# Stepwise mutation of a computed minibinder for a bacterial plasmid stabilization protein

Target, a plasmid stabilization protein from Bacteria: MPVYTVLWEKGTKHDLKTLGRKAAEHIREAVETKLAHDPRQGKQLQGDFKPPLWSYRTGVYRVIYTITDSELVIWVVRVGHRKEVYRKL
Starting binder, an 88-residue minibinder: DKEALKEYGELQGMVAEFESLVDNNKLDEAKKALKEFDRENYKFNRKVKDKYWDIEDEKEAAAIILLLFNLEQGSKKVEEKLEKRLAQ

Backbone model:
């Protein structure tokens, strides 16, 4: 099984910064150790996107990415926090 | 989103101008065009992602995020061309 190279869009680096260091570490580890080894474990988003977009969930976070099999590359195009977290203060 | 598509078109025009400068060997102008594109693309990226934070259930948000990816890929290809010209 080939291991995919993970590339991060410039805008995604800002997403990680917004989420914080601990969240960024968690997301990077999950993507590099799990998603890169099995890119299709995520869900392909409906909508006839070109290229197709995929969603991977880890903890309370979501990772939106593309898969380029010919180059063995995963492009991470968005990361975010699910809005299920309570507004409790 | 009509506003995002308009801004995307303007940014694609900037990539096209950048490529033209590289292809015509106007490398100093090409460097300046790249910096200007990067600045405007950063602003667009933040605006889009702030507006469409939760995209799981929204096709329009996913489509807009894909526009950001396509802009970066297009600009990256031209930037690689510029780097090759500068190395000569």
């Amino acid at each position: 099984m080939p291991v995919y190279t993970v590339l991060w869009e410039k805008g995604t680096k800002h997403d990680l910064k917004t989420l914080g260091r601990k969240a960024a570490e968690h997301i990077r580890e999950a993507v590099e150790t799990k998603l890169a080894h099995d890119p299709r474990q995520g869900k392909q988003l409906q909508g006839d996107f070109k290229p197709p977009l995929w969603s991977y969930r880890t903890g309370v976070y979501r990772v939106i990415y593309t898969i380029t099999d010919s180059e063995l590359v995963i492009w991470v195009v968005r990361v975010g926090h699910r809005k299920e977290v309570y507004r409790k203060l | 989103d009509k506003e995002a598509l308009k801004e995307y078109g303007e940014l694609q025009g900037m990539v096209a101008e950048f490529e033209s400068l590289v292809d015509n060997n106007k490398l100093d102008e090409a460097k300046k065009a790249l910096k200007e594109f990067d600045r405007e693309n950063y602003k667009f990226n933040r605006k889009v992602k702030d507006k469409y934070w939760d995209i799981e259930d929204e096709k329009e948000a996913a489509a807009i995020i894909l526009l950001l990816f396509n802009l970066e890929q297009g600009s990256k290809k031209v930037e690689e061309k510029l780097e090759k010209r500068l190395a000569q």

Everything said here about structure and binding came from computer prediction; nothing was measured.

The site on the target combined a charged helical patch (Lys10, Gly11, His14, Asp15), strands carrying Arg62, Ile64, Trp75, Val77 and Arg78, and loops containing Lys43 to Gly47, Phe49 to Leu53, and Arg82 to Lys83. It therefore offered greasy surface ringed by charge, much of it positive.

The starting binder met this site with its second and third helices and the loop between them. On helix 2, Tyr42 lay against target His14, and Lys49 formed a salt bridge with target Asp15. In the loop, Trp53 covered target Arg78 and Gly80. On helix 3, Ile65, Leu66 and Phe69 supplied the hydrophobic contacts, while Glu72 and Gln73 sat near target Glu9. Each mutation below was made on the incumbent, the best design up to that point.

## 1. I55S + E58D

Basically, I55S + E58D pushed predicted binding downward, and the starting design remained the incumbent. Ile55, in the loop, had only grazed target Arg78, and Glu58, at the start of helix 3, had no lasting contact. The variant's complex could not be placed with confidence. Serine gave up hydrophobic bulk, which may have contributed, but the two mutations were not separated.

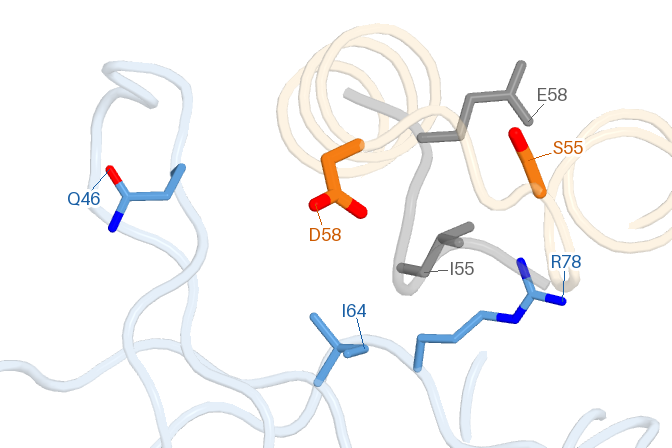
I55S and E58D laid onto the earlier design's pose, with target residues Gln46, Ile64 and Arg78; old side chains are gray, new ones orange and target residues blue. Here and below, any dashes link polar atoms that lie close in one sampled model; the discussion ignores those that don't recur across predictions.

## 2. I65M + L67Q

All told, the I65M + L67Q variant was predicted to bind the target more weakly, so the incumbent stayed. Ile65 on helix 3 had rested against target Val77 and Arg78; Leu67 had no steady partner on the target. The model gave no reliable arrangement for the variant, so the fate of those contacts was unknown. Swapping leucine for polar glutamine may have cost the binder some of its own packing, though the pair left the blame undivided.

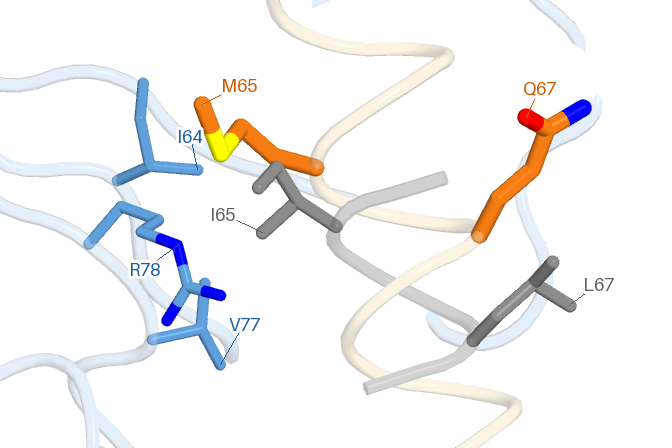
I65M and L67Q, with target residues Ile64, Val77 and Arg78.

## 3. D38N + L66I

The D38N + L66I variant was predicted to bind the target worse, and it was not carried forward. Asp38 on helix 2 had lightly approached target Lys10, while Leu66 on helix 3 had covered target Phe49, Lys50 and Pro51. No trustworthy pose emerged. Asparagine removed a negative charge near a lysine, a plausible cost, but the contribution of L66I could not be told apart.

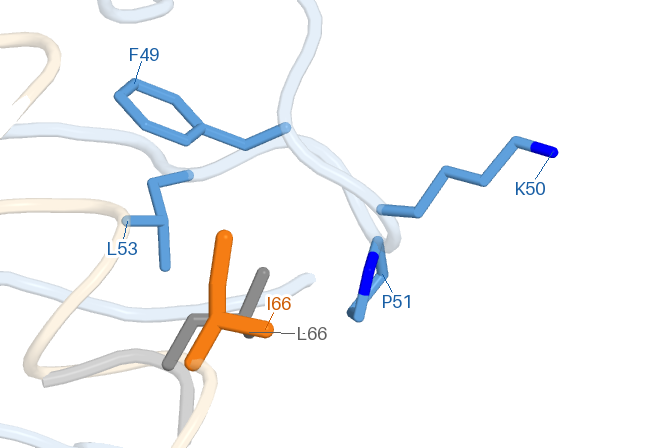
L66I laid onto the earlier design's pose, with target residues Phe49, Lys50, Pro51 and Leu53.

## 4. N45T + N70Q

For N45T + N70Q, predicted binding to the target was lower, and the incumbent was kept. Asn45 on helix 2 had made slight contact with target Gly11, and Asn70 on helix 3 had brushed target Lys50 and Pro51. The variant's pose was uncertain, and contacts this small did not explain the loss.

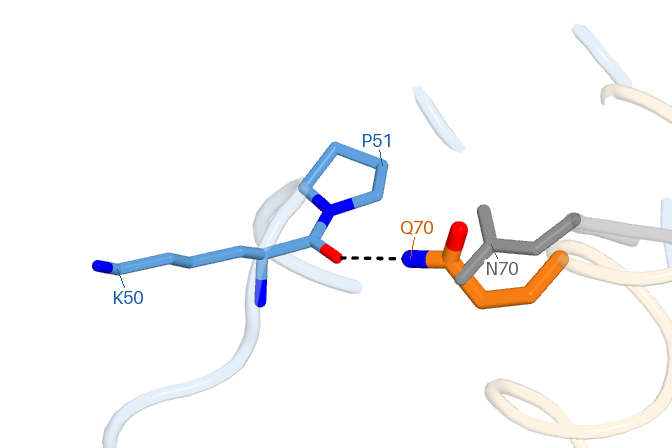
N70Q, with target residues Lys50 and Pro51.

## 5. A61L + A62G

Basically, A61L + A62G pushed predicted binding upward, and both mutations were carried forward in a new incumbent. On helix 3, Ala61 had lacked a target contact, and Leu61 now lightly met target Arg62. Ala62 had lain against target Phe49; Gly62 touched Leu45, Phe49 and Leu53 only lightly. Elsewhere, the binder's Asn45 gained a hydrogen bond to target Arg78, and Trp53 gained contacts with target Arg62, including a backbone hydrogen bond. Lys49 lost its bond to the backbone of target Gly11, and Tyr52 its backbone bond to Arg78. The smaller glycine may have let the chains settle differently, but the pair was never split.

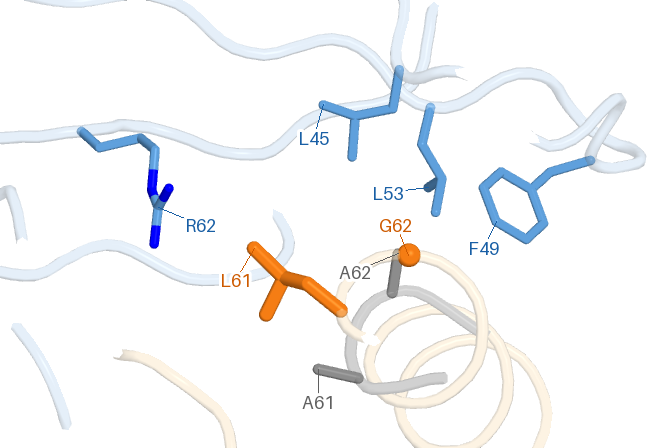
A61L and A62G, with target residues Leu45, Phe49, Leu53 and Arg62.

## 6. I65M

All told, the I65M variant was predicted to bind the target much more weakly, leaving the incumbent in place. Ile65 now lay against target Leu53, Val77 and Arg78. With methionine, the complex had no dependable pose. Both side chains are hydrophobic, so polarity was not the issue; isoleucine's more compact, branched shape probably suited this spot better.

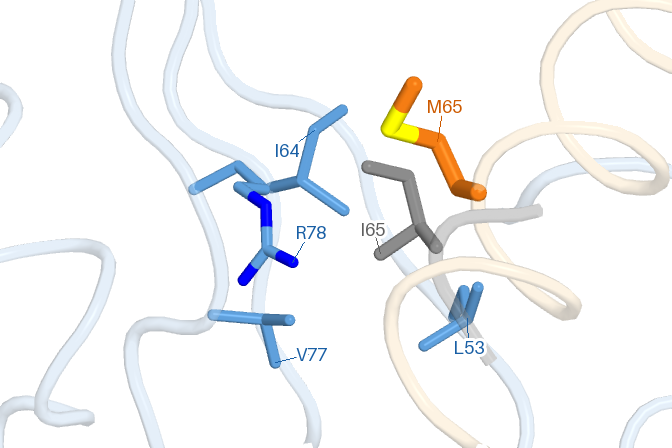
I65M, with target residues Leu53, Ile64, Val77 and Arg78.

## 7. N45S + N70L

The N45S + N70L variant was predicted to bind the target far worse, and the incumbent held. Asn45 had been hydrogen-bonded to target Arg78, whereas Asn70 no longer had a lasting target contact. The prediction did not settle on a pose. Serine's shorter side chain may have failed to keep the bond to Arg78, although N70L could equally have done the damage.

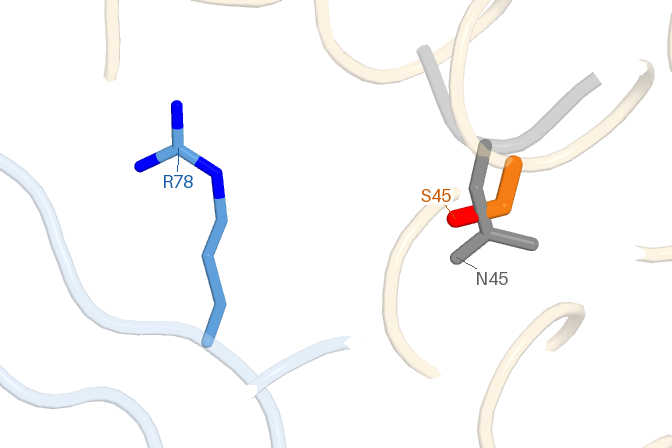
N45S, with target residue Arg78.

## 8. E56Y

For E56Y, predicted binding to the target was far lower, and the mutation was dropped. Glu56, in the loop before helix 3, had only skimmed target Arg87. Tyrosine removed a negative charge near that arginine and added an aromatic ring, either of which may have hurt. So slight a contact did not account for the size of the drop, and the variant's own pose was unclear.

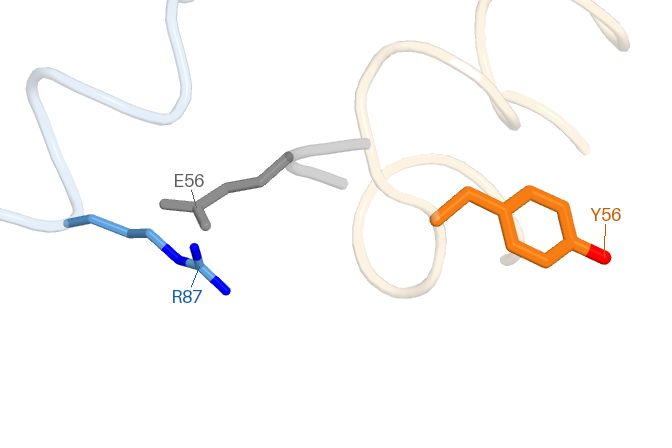
E56Y laid onto the earlier design's pose, with target residue Arg87.

## 9. D38N

Basically, D38N pushed predicted binding downward, and the incumbent kept Asp38. In this background Asp38 had formed a salt bridge with target Lys10, and Asn38 retained only a faint contact there. The binder's Lys49 also moved against target Arg78, placing two positive charges together. Losing the charge pairing with Lys10 was the likeliest reason for the decline.

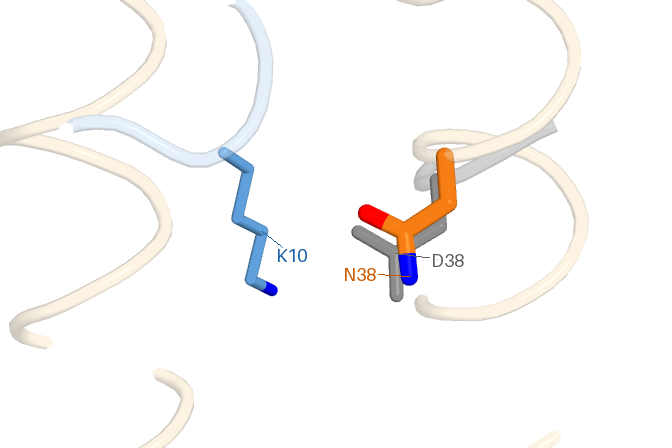
D38N, with target residue Lys10.

## 10. G62W + I65M

All told, the G62W + I65M variant was predicted to bind the target much more weakly, and neither mutation was kept. Gly62 had lightly touched target Leu45, Phe49 and Leu53, next to Ile65's contacts with Leu53, Val77 and Arg78. The new side chains could not be placed reliably. I65M alone had already brought a large loss in this same incumbent, so the effect of the bulky tryptophan remained unknown.

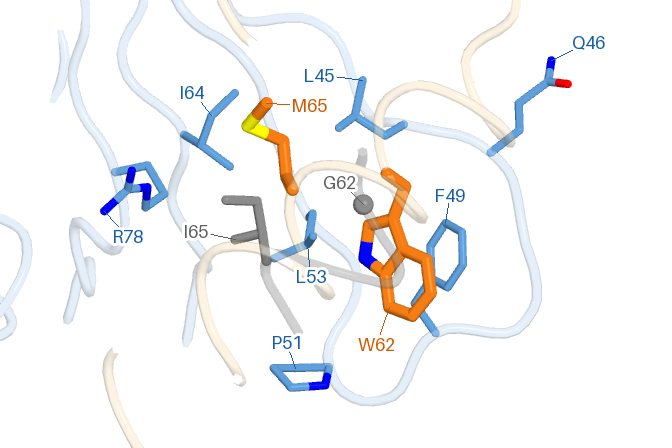
G62W and I65M, with target residues Leu45, Gln46, Phe49, Pro51, Leu53, Ile64 and Arg78.

## 11. E72D

The E72D variant was predicted to bind the target far better, and it became the new incumbent. Glu72 on helix 3 had sat beside target Glu9, an unfavorable pairing of negative charges, while also contacting target Lys10 and hydrogen-bonding to its backbone. Asp72 stayed near Glu9 and lost Lys10, but formed a salt bridge with target Arg78. Elsewhere, the binder's Asp54 gained a hydrogen bond to the backbone of target Lys83, and Ile65 reached target Ile64. The new charge pairing with Arg78 probably helped.

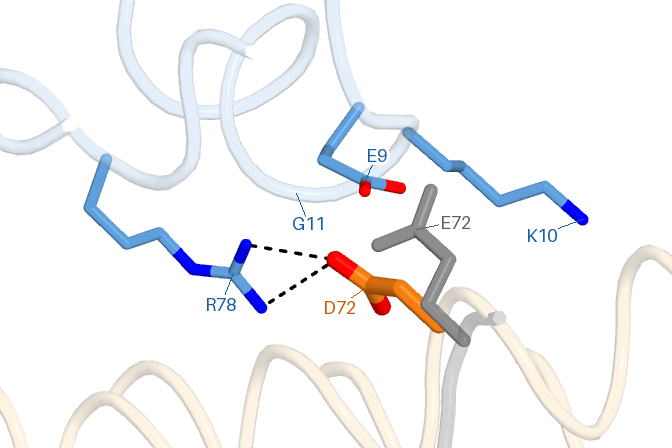
E72D, with target residues Glu9, Lys10, Gly11 and Arg78.

## 12. E58D

For E58D, predicted binding to the target was far lower, so Glu58 stayed. In this incumbent Glu58 had formed a salt bridge with target Lys43, lain against Leu45 and hydrogen-bonded to the backbone of Gln46. Asp58 kept the last two interactions but lost the salt bridge. The shorter acid probably could not maintain the pairing with Lys43.

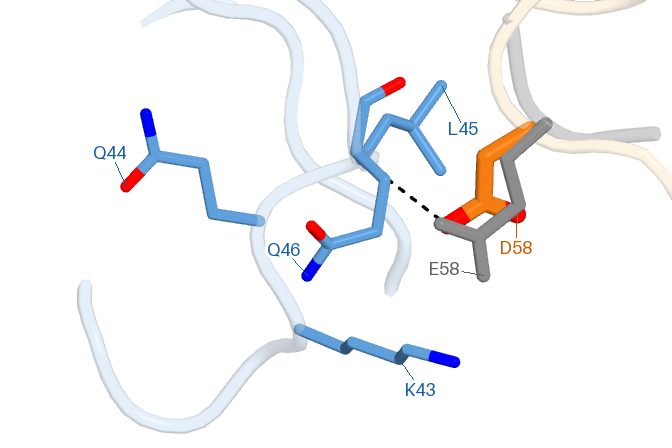
E58D, with target residues Lys43, Gln44, Leu45 and Gln46.

## 13. I65M

Basically, I65M pushed predicted binding sharply downward, and the incumbent was unchanged. Ile65 now contacted target Leu53, Ile64, Val77 and Arg78, a wider hydrophobic setting than before. Methionine again left the pose unresolved. Its longer, more flexible chain was probably a poorer match for this surface.

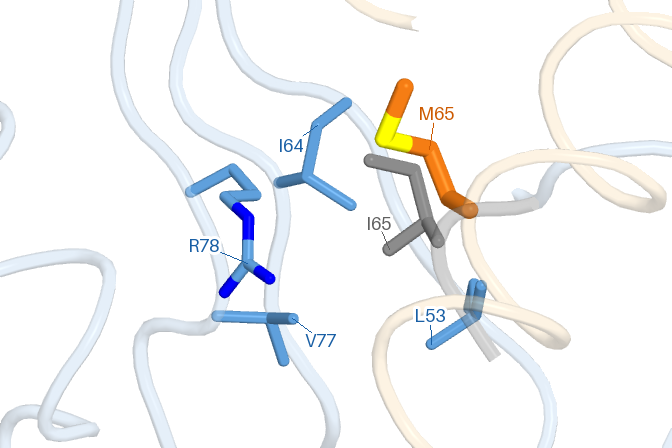
I65M, with target residues Leu53, Ile64, Val77 and Arg78.

## 14. E58D + I65M

All told, the E58D + I65M variant was predicted to bind the target much more weakly, and the incumbent stood. The pair put at risk both Glu58's salt bridge with target Lys43 and Ile65's hydrophobic contacts. Each mutation alone had brought a large loss in this incumbent, so the result was consistent with both, though no reliable pose showed how they combined.

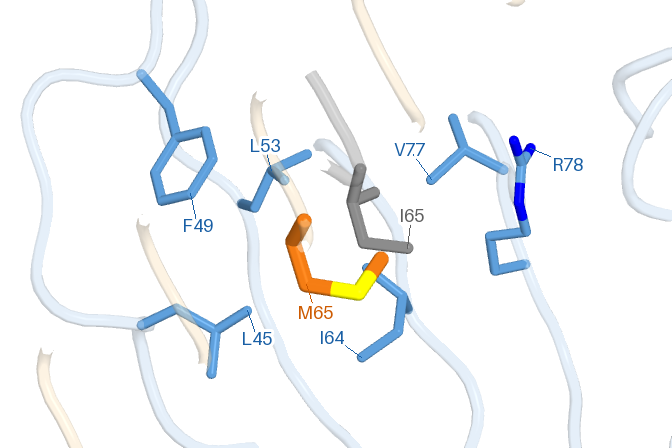
I65M, with target residues Leu45, Phe49, Leu53, Ile64, Val77 and Arg78.

## 15. D23N

The D23N variant was predicted to bind the target about as well, and the incumbent was retained. Residue 23 lies on helix 1 and had no lasting target contact as either aspartate or asparagine. Its distance from the interface probably explained why losing the charge mattered so little.

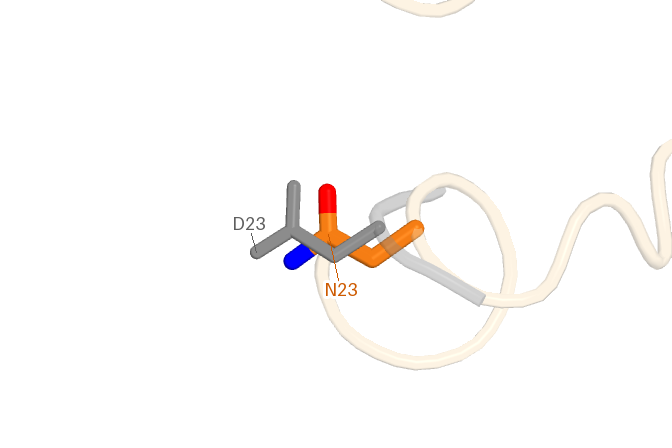
D23N, with no target residue close enough to be drawn.

## 16. R46K + I65M

For R46K + I65M, predicted binding to the target was far lower, and neither mutation was adopted. Arg46 on helix 2 had no steady target contact, and lysine preserved its positive charge. Ile65 had its usual hydrophobic neighbors. Since I65M alone had caused a large loss in this incumbent, it could account for the result; the effect of R46K stayed hidden.

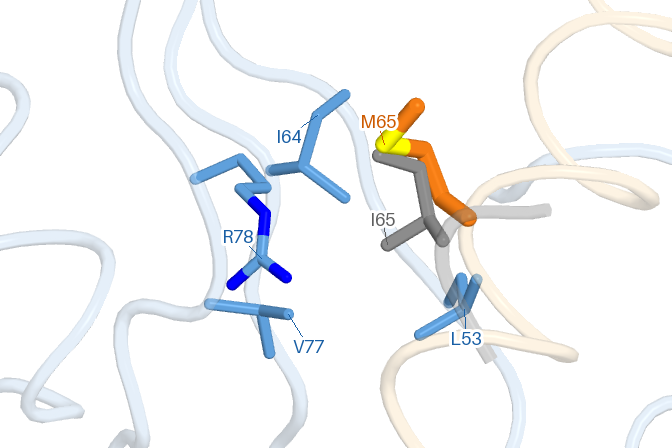
I65M, with target residues Leu53, Ile64, Val77 and Arg78.

## 17. D38E + F69Y

Basically, D38E + F69Y pushed predicted binding far downward, and the incumbent was kept. Asp38 had been paired with target Lys10, and Phe69 on helix 3 had lain against target Glu9, Pro51, Trp75 and Val77. D38E preserved the charge, while F69Y added a polar hydroxyl in a largely hydrophobic area, a possible cost. Without a dependable pose or separate tests, the fault could not be assigned.

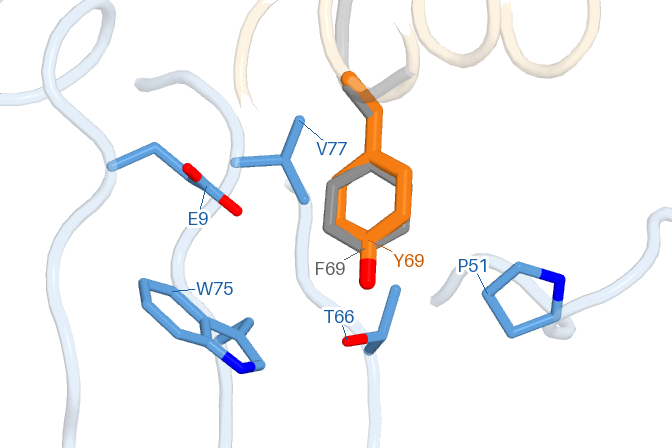
F69Y laid onto the earlier design's pose, with target residues Glu9, Pro51, Thr66, Trp75 and Val77.

## 18. F69L

All told, the F69L variant was predicted to bind the target more weakly, so Phe69 stayed. Leu69 still met target Glu9 and Val77 but lost Pro51 and Trp75. Nearby, the binder's Gln73 lost its hydrogen bond to Glu9, and Lys76 its contact with Trp75. Small gains by Lys59 at Gly47 and Leu66 at Leu53 did not compensate. Leucine lacks the aromatic ring that probably suited Trp75 and Pro51.

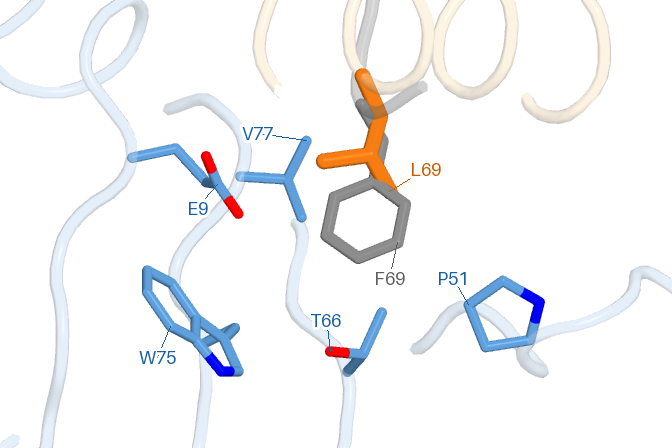
F69L, with target residues Glu9, Pro51, Thr66, Trp75 and Val77.

## The final design

The best design overall was the incumbent from step 11, carrying A61L + A62G + E72D. It was predicted to bind far better than the starting design, with a confidently modelled interface.

Final binder: DKEALKEYGELQGMVAEFESLVDNNKLDEAKKALKEFDRENYKFNRKVKDKYWDIEDEKELGAIILLLFNLDQGSKKVEEKLEKRLAQ

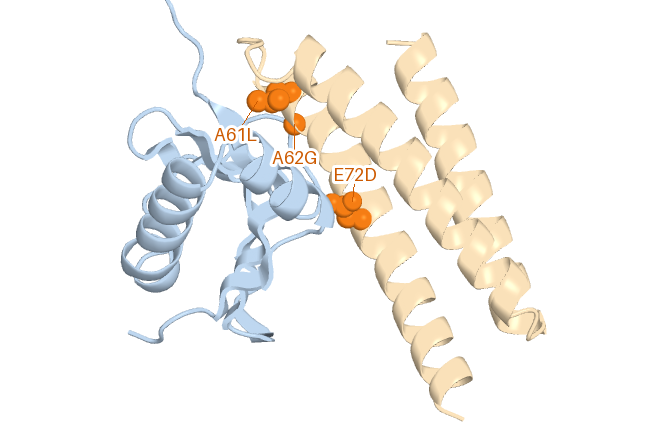
The whole final complex, with the target in pale blue, the binder in pale orange and the side chains that differ from the start as orange spheres.

## What this target wants from a binder

The predictions favored a hydrophobic center on helix 3 surrounded by well-placed acids. Position 65 called for isoleucine against target Leu53, Ile64, Val77 and Arg78; methionine alone failed in two backgrounds. Position 69 favored phenylalanine over leucine beside Pro51 and Trp75, while tyrosine was tested only in a pair. Trp53 also covered much of the strand surface but was never varied.

Acid length mattered. The predictions favored glutamate at 58, facing Lys43, and aspartate at 72, facing Arg78. Aspartate at 38, facing Lys10, was preferred to asparagine; glutamate there remained unresolved. Leu61 and Gly62 worked as a pair, with no evidence on either alone.

The predictions advised against shortening Glu58, neutralizing Asp38 or placing tyrosine at 56. Changes at 45, 46, 55, 66, 67 and 70 were tested only in combination, so they support caution rather than rules. Position 23, away from the interface, tolerated the loss of its charge.